Designing a nanobody against a CARD domain-containing protein

The target, a CARD domain-containing protein from Pseudocrenilabrinae, presents a mostly helical site where aromatic and aliphatic side chains lie among acids and bases. A binder has to cover the nonpolar surface without stripping water from charged groups and leaving them unpaired. Here the binder is a 112-residue nanobody.

Target sequence: MSLPPDKHLLFIRKQFVDQVSDSTLNQLLDSLFQQGIINMEEMDSARIKTRADRARDVIDVVRNKGEEASSSLIDGLRELDPYLSETLLSGSHLT

Starting design: EVQLVESGGGLVQAGGSLRLSCVASGIGARLGMMAWYRQPPGNERDWVATINGDLIAYADSVKGRFTVSRDNAKNTLYLQMNSLEPEDTATYYCWDFLRRIWGQGTLVTVSS

The two are predicted to dock like this:
């Protein structure tokens, strides 16, 4: 089954950047690094940025790594902030 | 608990049109981020279009011919398919990203 999750991250990008918490971003970075999706350089580069810029870095780095990486970000978000995940995937801010 | 049911498939001649429906039913059913996929005979399921609020994207192969829309009051997602080609022959499925569920599919056959 071919799912293009990298394109789907663009559908949630703006709201993710606007709403993701600092704590969730740092935990997400740790998770993505542990999974081997991002390397140490990418993690260190993102971690020093402000919350919003860090969010942009994370979602764009992951999006550019393809379908599996993009799915891992979504799964991580579901685990770390189920409320935000539901908001992003329900379209509630877009109506 | 929530189920997706596609309908509206059938046999149509090339150049024709069909409108598919995907109804979400069950307690708490409402449409969020949704997609249409299709599976041609003997092939893998391919992405067709995604909708989340006002944002819509289409696969290149269907741009300009297919239109996604929805009726939130009816919890129904639509796929309007125009200028159908034999290559559009497939079973069409809807996908709910929030709930991670598929519908059962509706078969579209386009004859020359």
């Amino acid at each position: 089954m071919s799912l293009p999750p990298d394109k789907h991250l663009l559908f949630i990008r703006k709201q993710f950047v606007d709403q993701v918490s600092d704590s969730t971003l740092n935990q997400l970075l740790d998770s993505l690094f542990q999974q081997g999706i991002i390397n140490m350089e990418e993690m260190d580069s993102a971690r020093i940025k402000t919350r919003a810029d860090r969010a942009r870095d994370v979602i764009d780095v992951v999006r550019n790594k393809g379908e599996e990486a993009s799915s891992s970000l979504i799964d991580g978000l579901r685990e770390l902030d189920p409320y935000l995940s539901e908001t992003l995937l329900s379209g509630s801010h877009l109506t | 608990e929530v189920q997706l049911v596609e309908s509206g498939g059938g046999l149509v001649q090339a150049g024709g049109s069909l409108r598919l429906s995907c109804v979400a039913s069950g307690i708490g059913a409402r449409l969020g981020m949704m997609a249409w996929y299709r599976q041609p005979p003997g092939n893998e399921r391919d992405w067709v279009a995604t909708i989340n609020g006002d944002l819509i994207a289409y696969a290149d192969s269907v741009k300009g011919r297919f239109t996604v829309s929805r009726d939130n009051a009816k919890n129904t997602l639509y796929l309007q398919m125009n200028s159908l080609e034999p290559e559009d022959t497939a079973t069409y499925y809807c996908w709910d990203f929030l709930r991670r569920i598929w519908g059962q599919g509706t078969l579209v056959t386009v004859s020359s």

All structures and all changes in binding are computed predictions, and none has been confirmed by measurement. Numbering runs sequentially along each chain and follows no antibody scheme.

At the start, the binder's CDR1 residue Met33 rests against target His8, Phe11 and Leu89. CDR2 gathers around the same Phe11, while CDR3 reaches target Asp75, Arg78 and Glu86.

The first mutant, N52D in CDR2, brings a large predicted loss in complex formation. Binder Asn52 lies against target Phe11 and hydrogen-bonds to the Leu88 backbone, whereas the mutant cannot be placed reliably. Aspartate is similar in size but charged and unable to donate a side-chain hydrogen bond, which may suit this nonpolar spot poorly. The starting design stays.

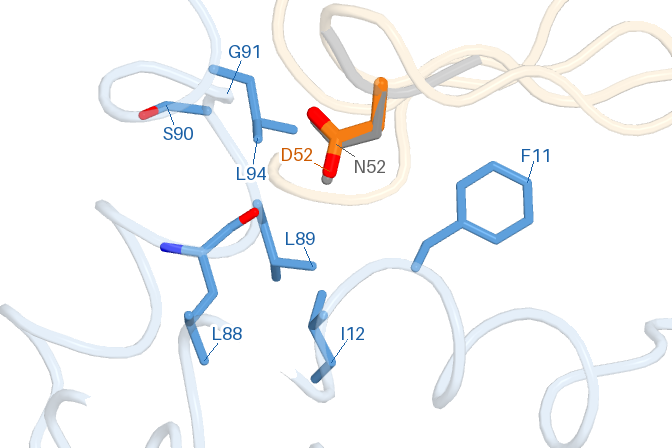
N52D overlaid on the earlier pose near target Phe11 and Leu88, with the old side chain gray, the new one orange and target residues blue. Here and below, any dashes link polar atoms that lie close in one sampled model; some don't hold up in repeat predictions, and the text doesn't count them.

F97K/L98T, in CDR3, is predicted to strongly disfavor complex formation. Binder Phe97 touches target His8, binder Leu98 touches target Glu86 and Leu89, and both backbones hydrogen-bond to target Arg78. The mutant has no dependable pose. Losing two nonpolar side chains and adding a positive charge near that arginine could both contribute.

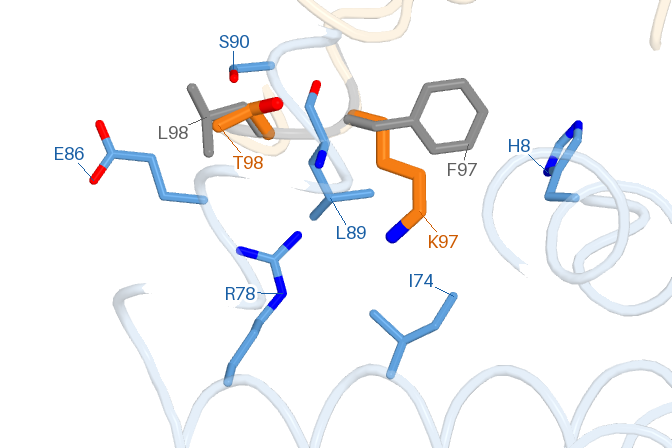
F97K/L98T overlaid on the earlier pose, with target His8, Arg78, Glu86 and Leu89.

After M33F, in CDR1, the binder is expected to bind much more loosely. Besides its packing, binder Met33 makes a backbone-to-backbone hydrogen bond with target Leu89. A rigid ring may not fit where flexible methionine does, although the mutant's placement is too uncertain to show this.

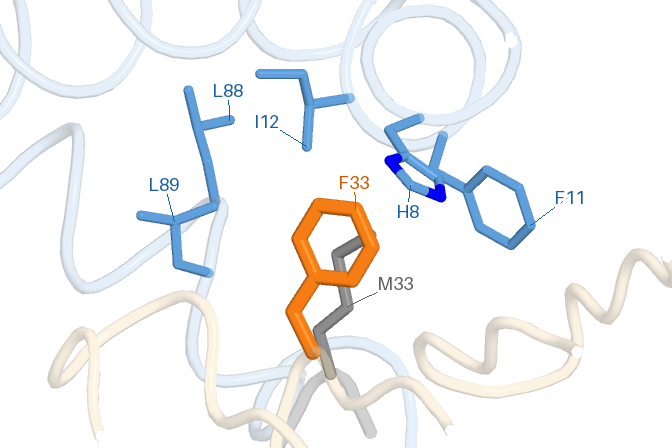
M33F beside target His8, Phe11 and Leu89.

Following G32N/I51L, in CDR1 and CDR2, the modelled complex shows severely impaired binding. Binder Gly32 only grazes target Leu89 through Gly91, and binder Ile51 hardly reaches target Phe11. These slight contacts do not explain the loss, and no clear binding mode emerges.

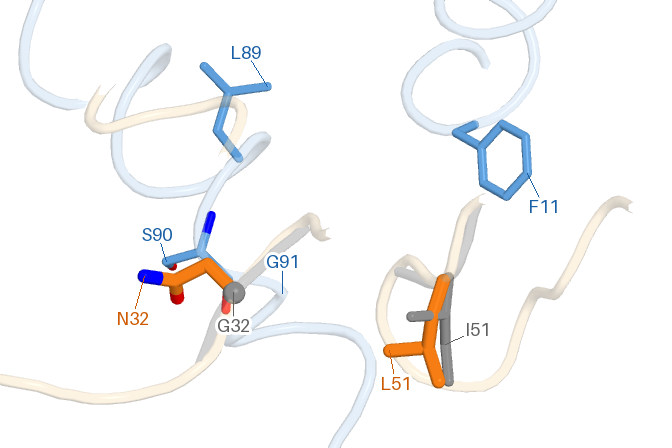
G32N/I51L overlaid on the earlier pose, with target Phe11, Leu89, Ser90 and Gly91.

For L31H/F97T, in CDR1 and CDR3, the predicted outcome is a large loss of affinity. Binder Leu31 just brushes target Ser90, while threonine removes the binder ring that meets target His8. The ring is a plausible cause, but with paired substitutions and an unsettled pose, neither can be singled out.

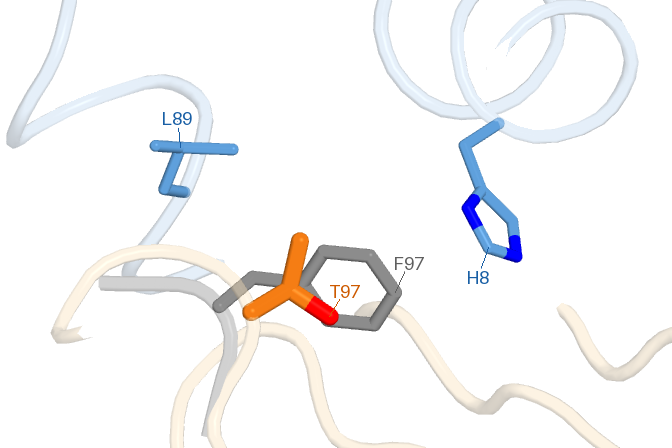
F97T overlaid on the earlier pose, with target His8 and Leu89.

The computation for L55F/F97S, in CDR2 and CDR3, gives much weaker binding. This mutant enlarges binder Leu55, which leans on target Phe11, and puts a small polar group in place of the ring beside target His8. Crowding or lost packing could be responsible, but the new contacts cannot be read reliably.

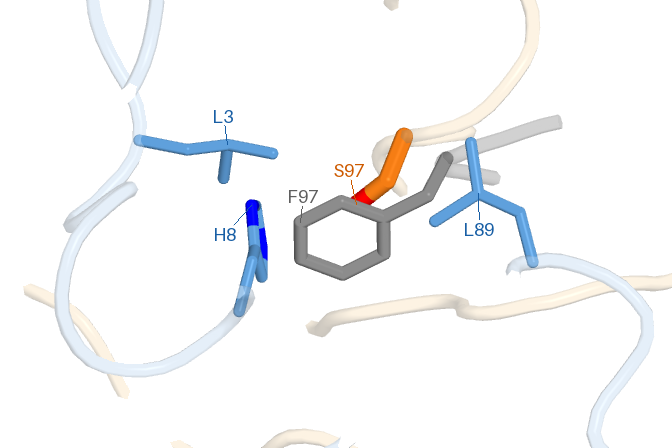
F97S with target Leu3, His8 and Leu89.

R30L/I51F, in CDR1 and CDR2, brings a steep predicted drop in complex formation. Binder Arg30 and Ile51 have only marginal contact with target Ser90 and Phe11, respectively. The mutant finds no convincing pose, and the contacts leave the cause open.

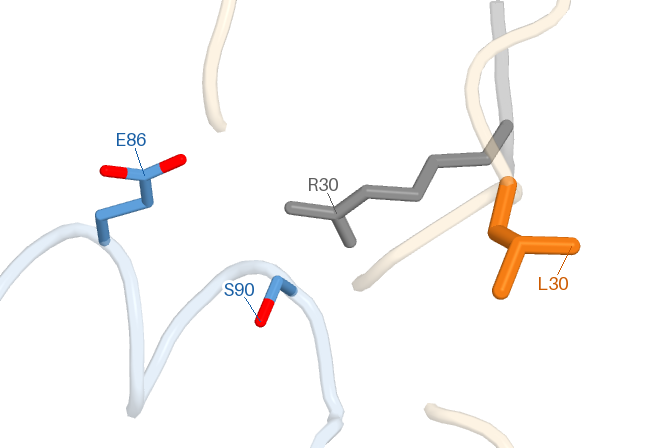
R30L overlaid on the earlier pose, with target Glu86 and Ser90.

G32W/F97E, in CDR1 and CDR3, is expected to heavily disfavor the complex. The largest side chain replaces a binder glycine skirting target Leu89 through Gly91, and an acid replaces the ring against target His8. Either the bulk or the charge could be disruptive, and the resulting geometry is uncertain.

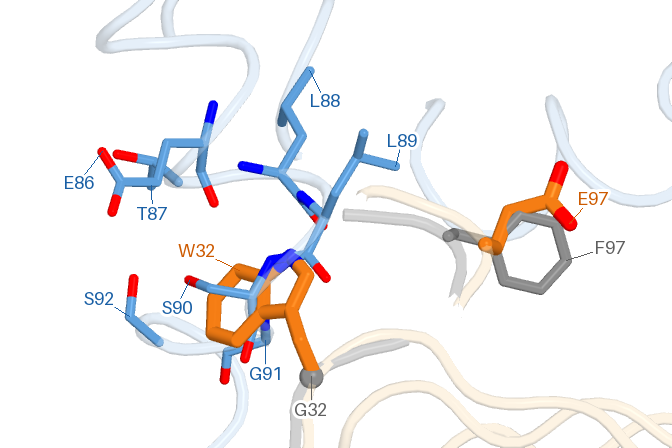
G32W/F97E overlaid on the earlier pose, along target Glu86 through Ser92.

After M33V/F97Y, again in CDR1 and CDR3, the binder is predicted to hold far more loosely. Tyrosine keeps the ring but adds a hydroxyl, while short, branched valine may fail to span target His8, Phe11 and Leu89 as methionine does. No reliable pose separates these effects. The starting design remains the best design so far.

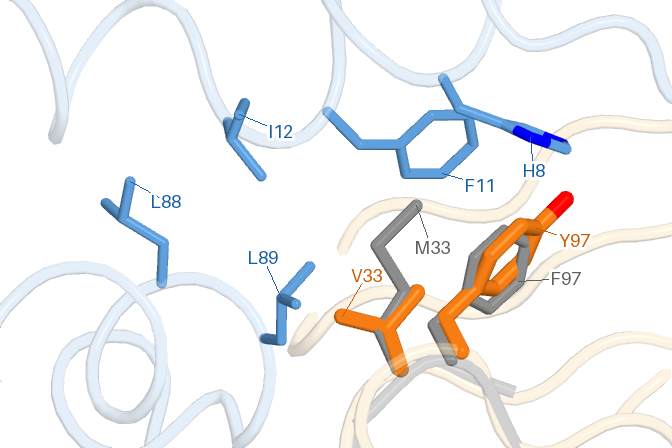
M33V/F97Y overlaid on the earlier pose, with target His8, Phe11 and Leu89.

Following N52Y/L55E, in CDR2, the modelled complex shows improved binding. Binder Tyr52 retains the contact with target Phe11 and the hydrogen bond to the Leu88 backbone. It also lies against target Ile12, Leu88, Gly91, His93 and Leu94, and hydrogen-bonds to His93. Binder Glu55 touches target Phe11 as leucine did, while binder Met33 loses touch with target His8. Tyrosine's broad ring and hydroxyl plausibly explain the gain, though the substitutions are not tested separately. Both are carried forward.

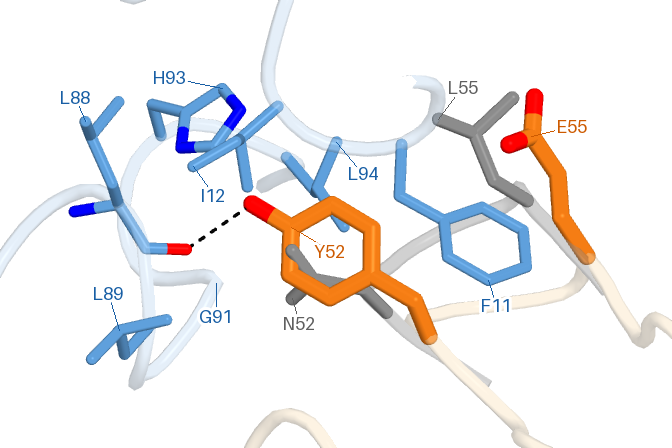
N52Y/L55E with target Phe11, Ile12, Leu88, His93 and Leu94.

For L98P, in CDR3, the prediction is a large loss of affinity. Proline keeps the backbone hydrogen bond to target Arg78 and the contact with Leu89, but gives up Glu86 and Ser90. Binder Tyr52 also loses its packing against target Leu88 and His93. This suggests that proline's short reach and constrained backbone disturb the fit beyond its own loop. Leucine stays.

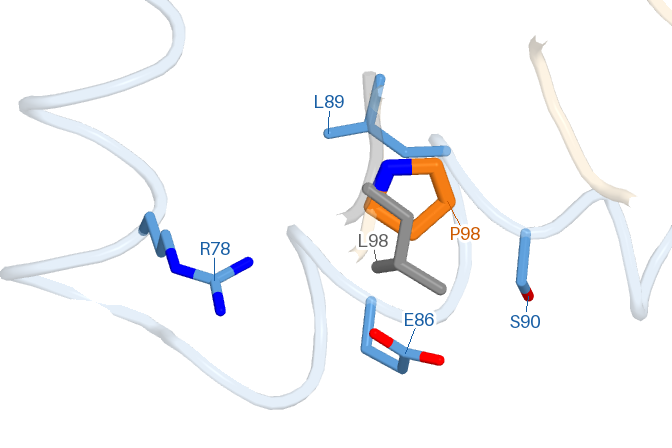
L98P with target Arg78, Glu86, Leu89 and Ser90.

The computation for F97W/R100K, in CDR3, gives tighter binding. Binder Trp97 keeps phenylalanine's contacts, adds a hydrogen bond to target His8 and reaches target Ser71 and Ile74. Binder Lys100, like arginine, forms a salt bridge with target Asp75 and sits against the similarly charged Arg78. Binder Tyr52 loses target Ile12, and binder Leu98 loses its backbone hydrogen bond to target Arg78. The larger indole, with its hydrogen-bond donor, may account for the gain, but lysine's share is unknown. This becomes the best design so far.

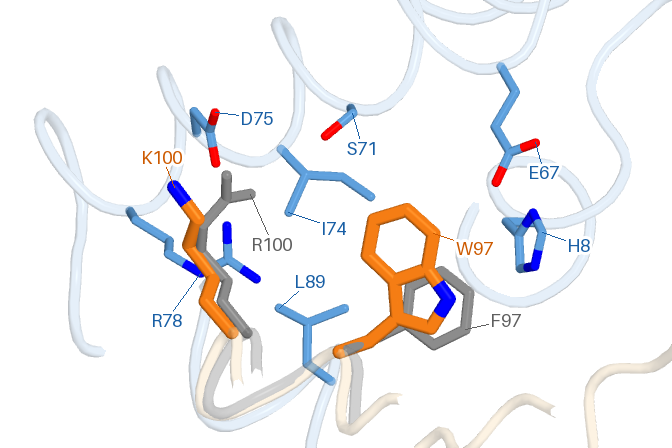
F97W/R100K with target His8, Ser71, Ile74, Asp75 and Arg78.

After I56R, in CDR2, the binder is expected to bind more tightly. Isoleucine and arginine alike make only glancing contact with target Phe11, so the contacts do not explain the gain. The substitution is kept.

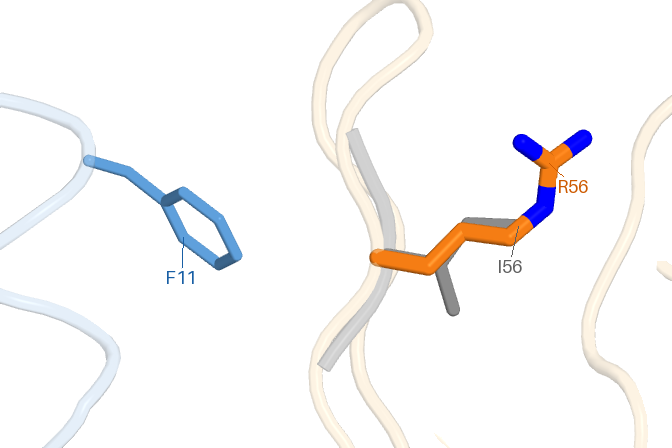
I56R beside target Phe11.

W97F/L98Y, in CDR3, is predicted to strongly disfavor complex formation. Binder Tyr98 covers target Glu86, Leu89 and Ser90 as leucine does. Binder Phe97, however, meets target Leu3 and Leu89 instead of His8, Ser71, Ile74 and Arg78, and binder Tyr37 loses its packing against target Glu67. Losing the indole probably matters, but phenylalanine reaches His8 in earlier designs, so the neighboring tyrosine may help displace it. Neither substitution is kept.

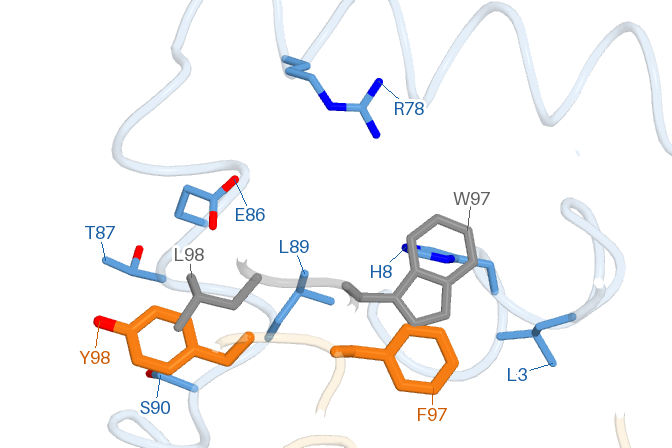
W97F/L98Y with target Leu3, His8, Arg78, Glu86 and Leu89.

After L98K, in CDR3, the binder is expected to bind far more loosely. Leucine's packing against target Glu86, Leu89 and Ser90 gives way to an uncertain pose. Although lysine could in principle pair with the glutamate, its charge may sit badly near target Leu89 and Arg78.

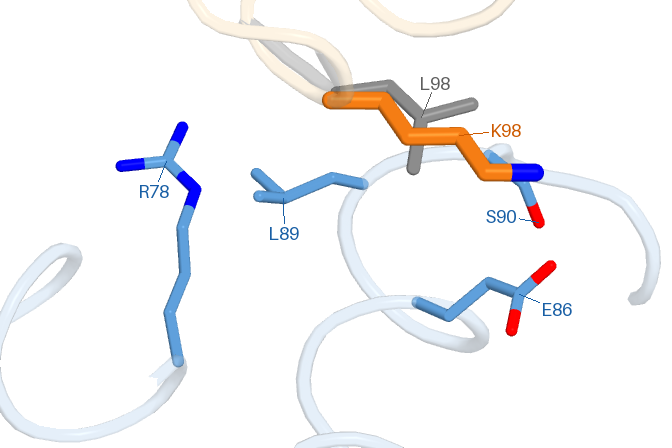
L98K overlaid on the earlier pose, with target Arg78, Glu86, Leu89 and Ser90.

Following E55W/A57S, in CDR2, the modelled complex shows greatly impaired binding. Binder Glu55 and Ala57 both touch target Phe11, and the alanine also meets target Lys7. Tryptophan may crowd this patch, or serine may make it too polar, but there is no trustworthy pose to decide.

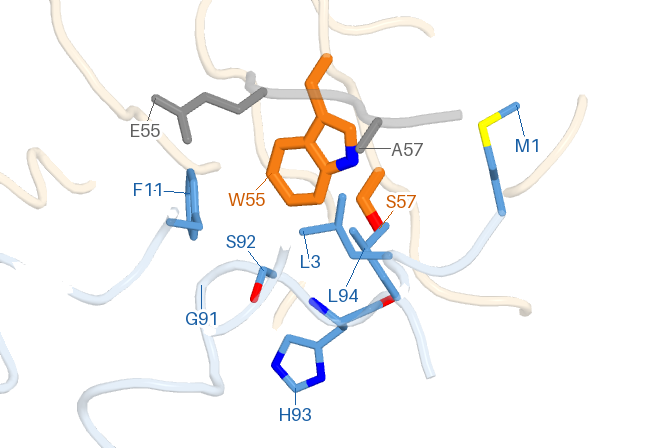
E55W/A57S with target Leu3, Phe11, His93 and Leu94.

For Y52H/L98G, in CDR2 and CDR3, the predicted outcome is a large loss of affinity. Histidine can donate a hydrogen bond but has less reach than the tyrosine spanning target Phe11, His93 and Leu94. Glycine removes the side chain covering target Glu86, Leu89 and Ser90. Either could matter, and the mutant's placement is unresolved.

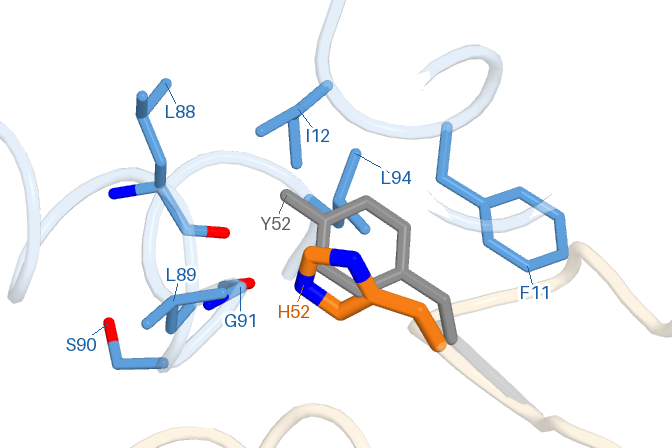
Y52H overlaid on the earlier pose, with target Phe11, Leu88, Gly91 and Leu94.

The best design overall carries N52Y/L55E/I56R/F97W/R100K. It is predicted to bind far better than the starting design, and its interface is modelled with confidence.

Final design: EVQLVESGGGLVQAGGSLRLSCVASGIGARLGMMAWYRQPPGNERDWVATIYGDERAYADSVKGRFTVSRDNAKNTLYLQMNSLEPEDTATYYCWDWLRKIWGQGTLVTVSS

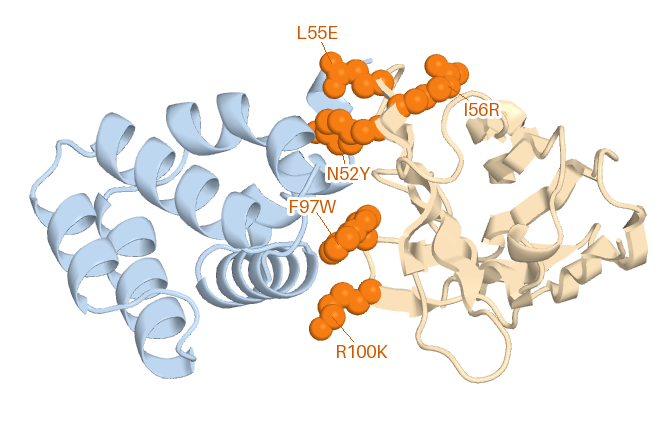
The whole final complex, with the target pale blue, the binder pale orange and side chains that differ from the start as orange spheres.

The predictions favor large aromatic side chains that can also hydrogen-bond at binder positions 52 and 97. Tyrosine links target Phe11 to the stretch from Leu88 to Leu94, and tryptophan links target His8 to Ser71 and Ile74. Each arrives with a second substitution, so its role is inferred from contacts. Around target Leu89, the models prefer flexible methionine at binder position 33 and nonpolar leucine at 98. Binder Thr50, Glu55 and Ala57 complete the cover of target Phe11, and binder Arg56 is favored for reasons the contacts do not reveal.

Polar partners support this packing. A positive side chain at binder position 100 pairs with target Asp75, and the binder's framework residues Tyr37, Trp47 and Asp60 engage target Glu67, His8 and Lys7, respectively, though these three are never varied.

In the binder, the predictions argue against aspartate at 52, phenylalanine at 33, and proline or lysine at 98. Small or charged residues at 97, bulky rings at 55 and replacements of Gly32 or Ile51 also fare poorly, but that evidence comes only from paired substitutions.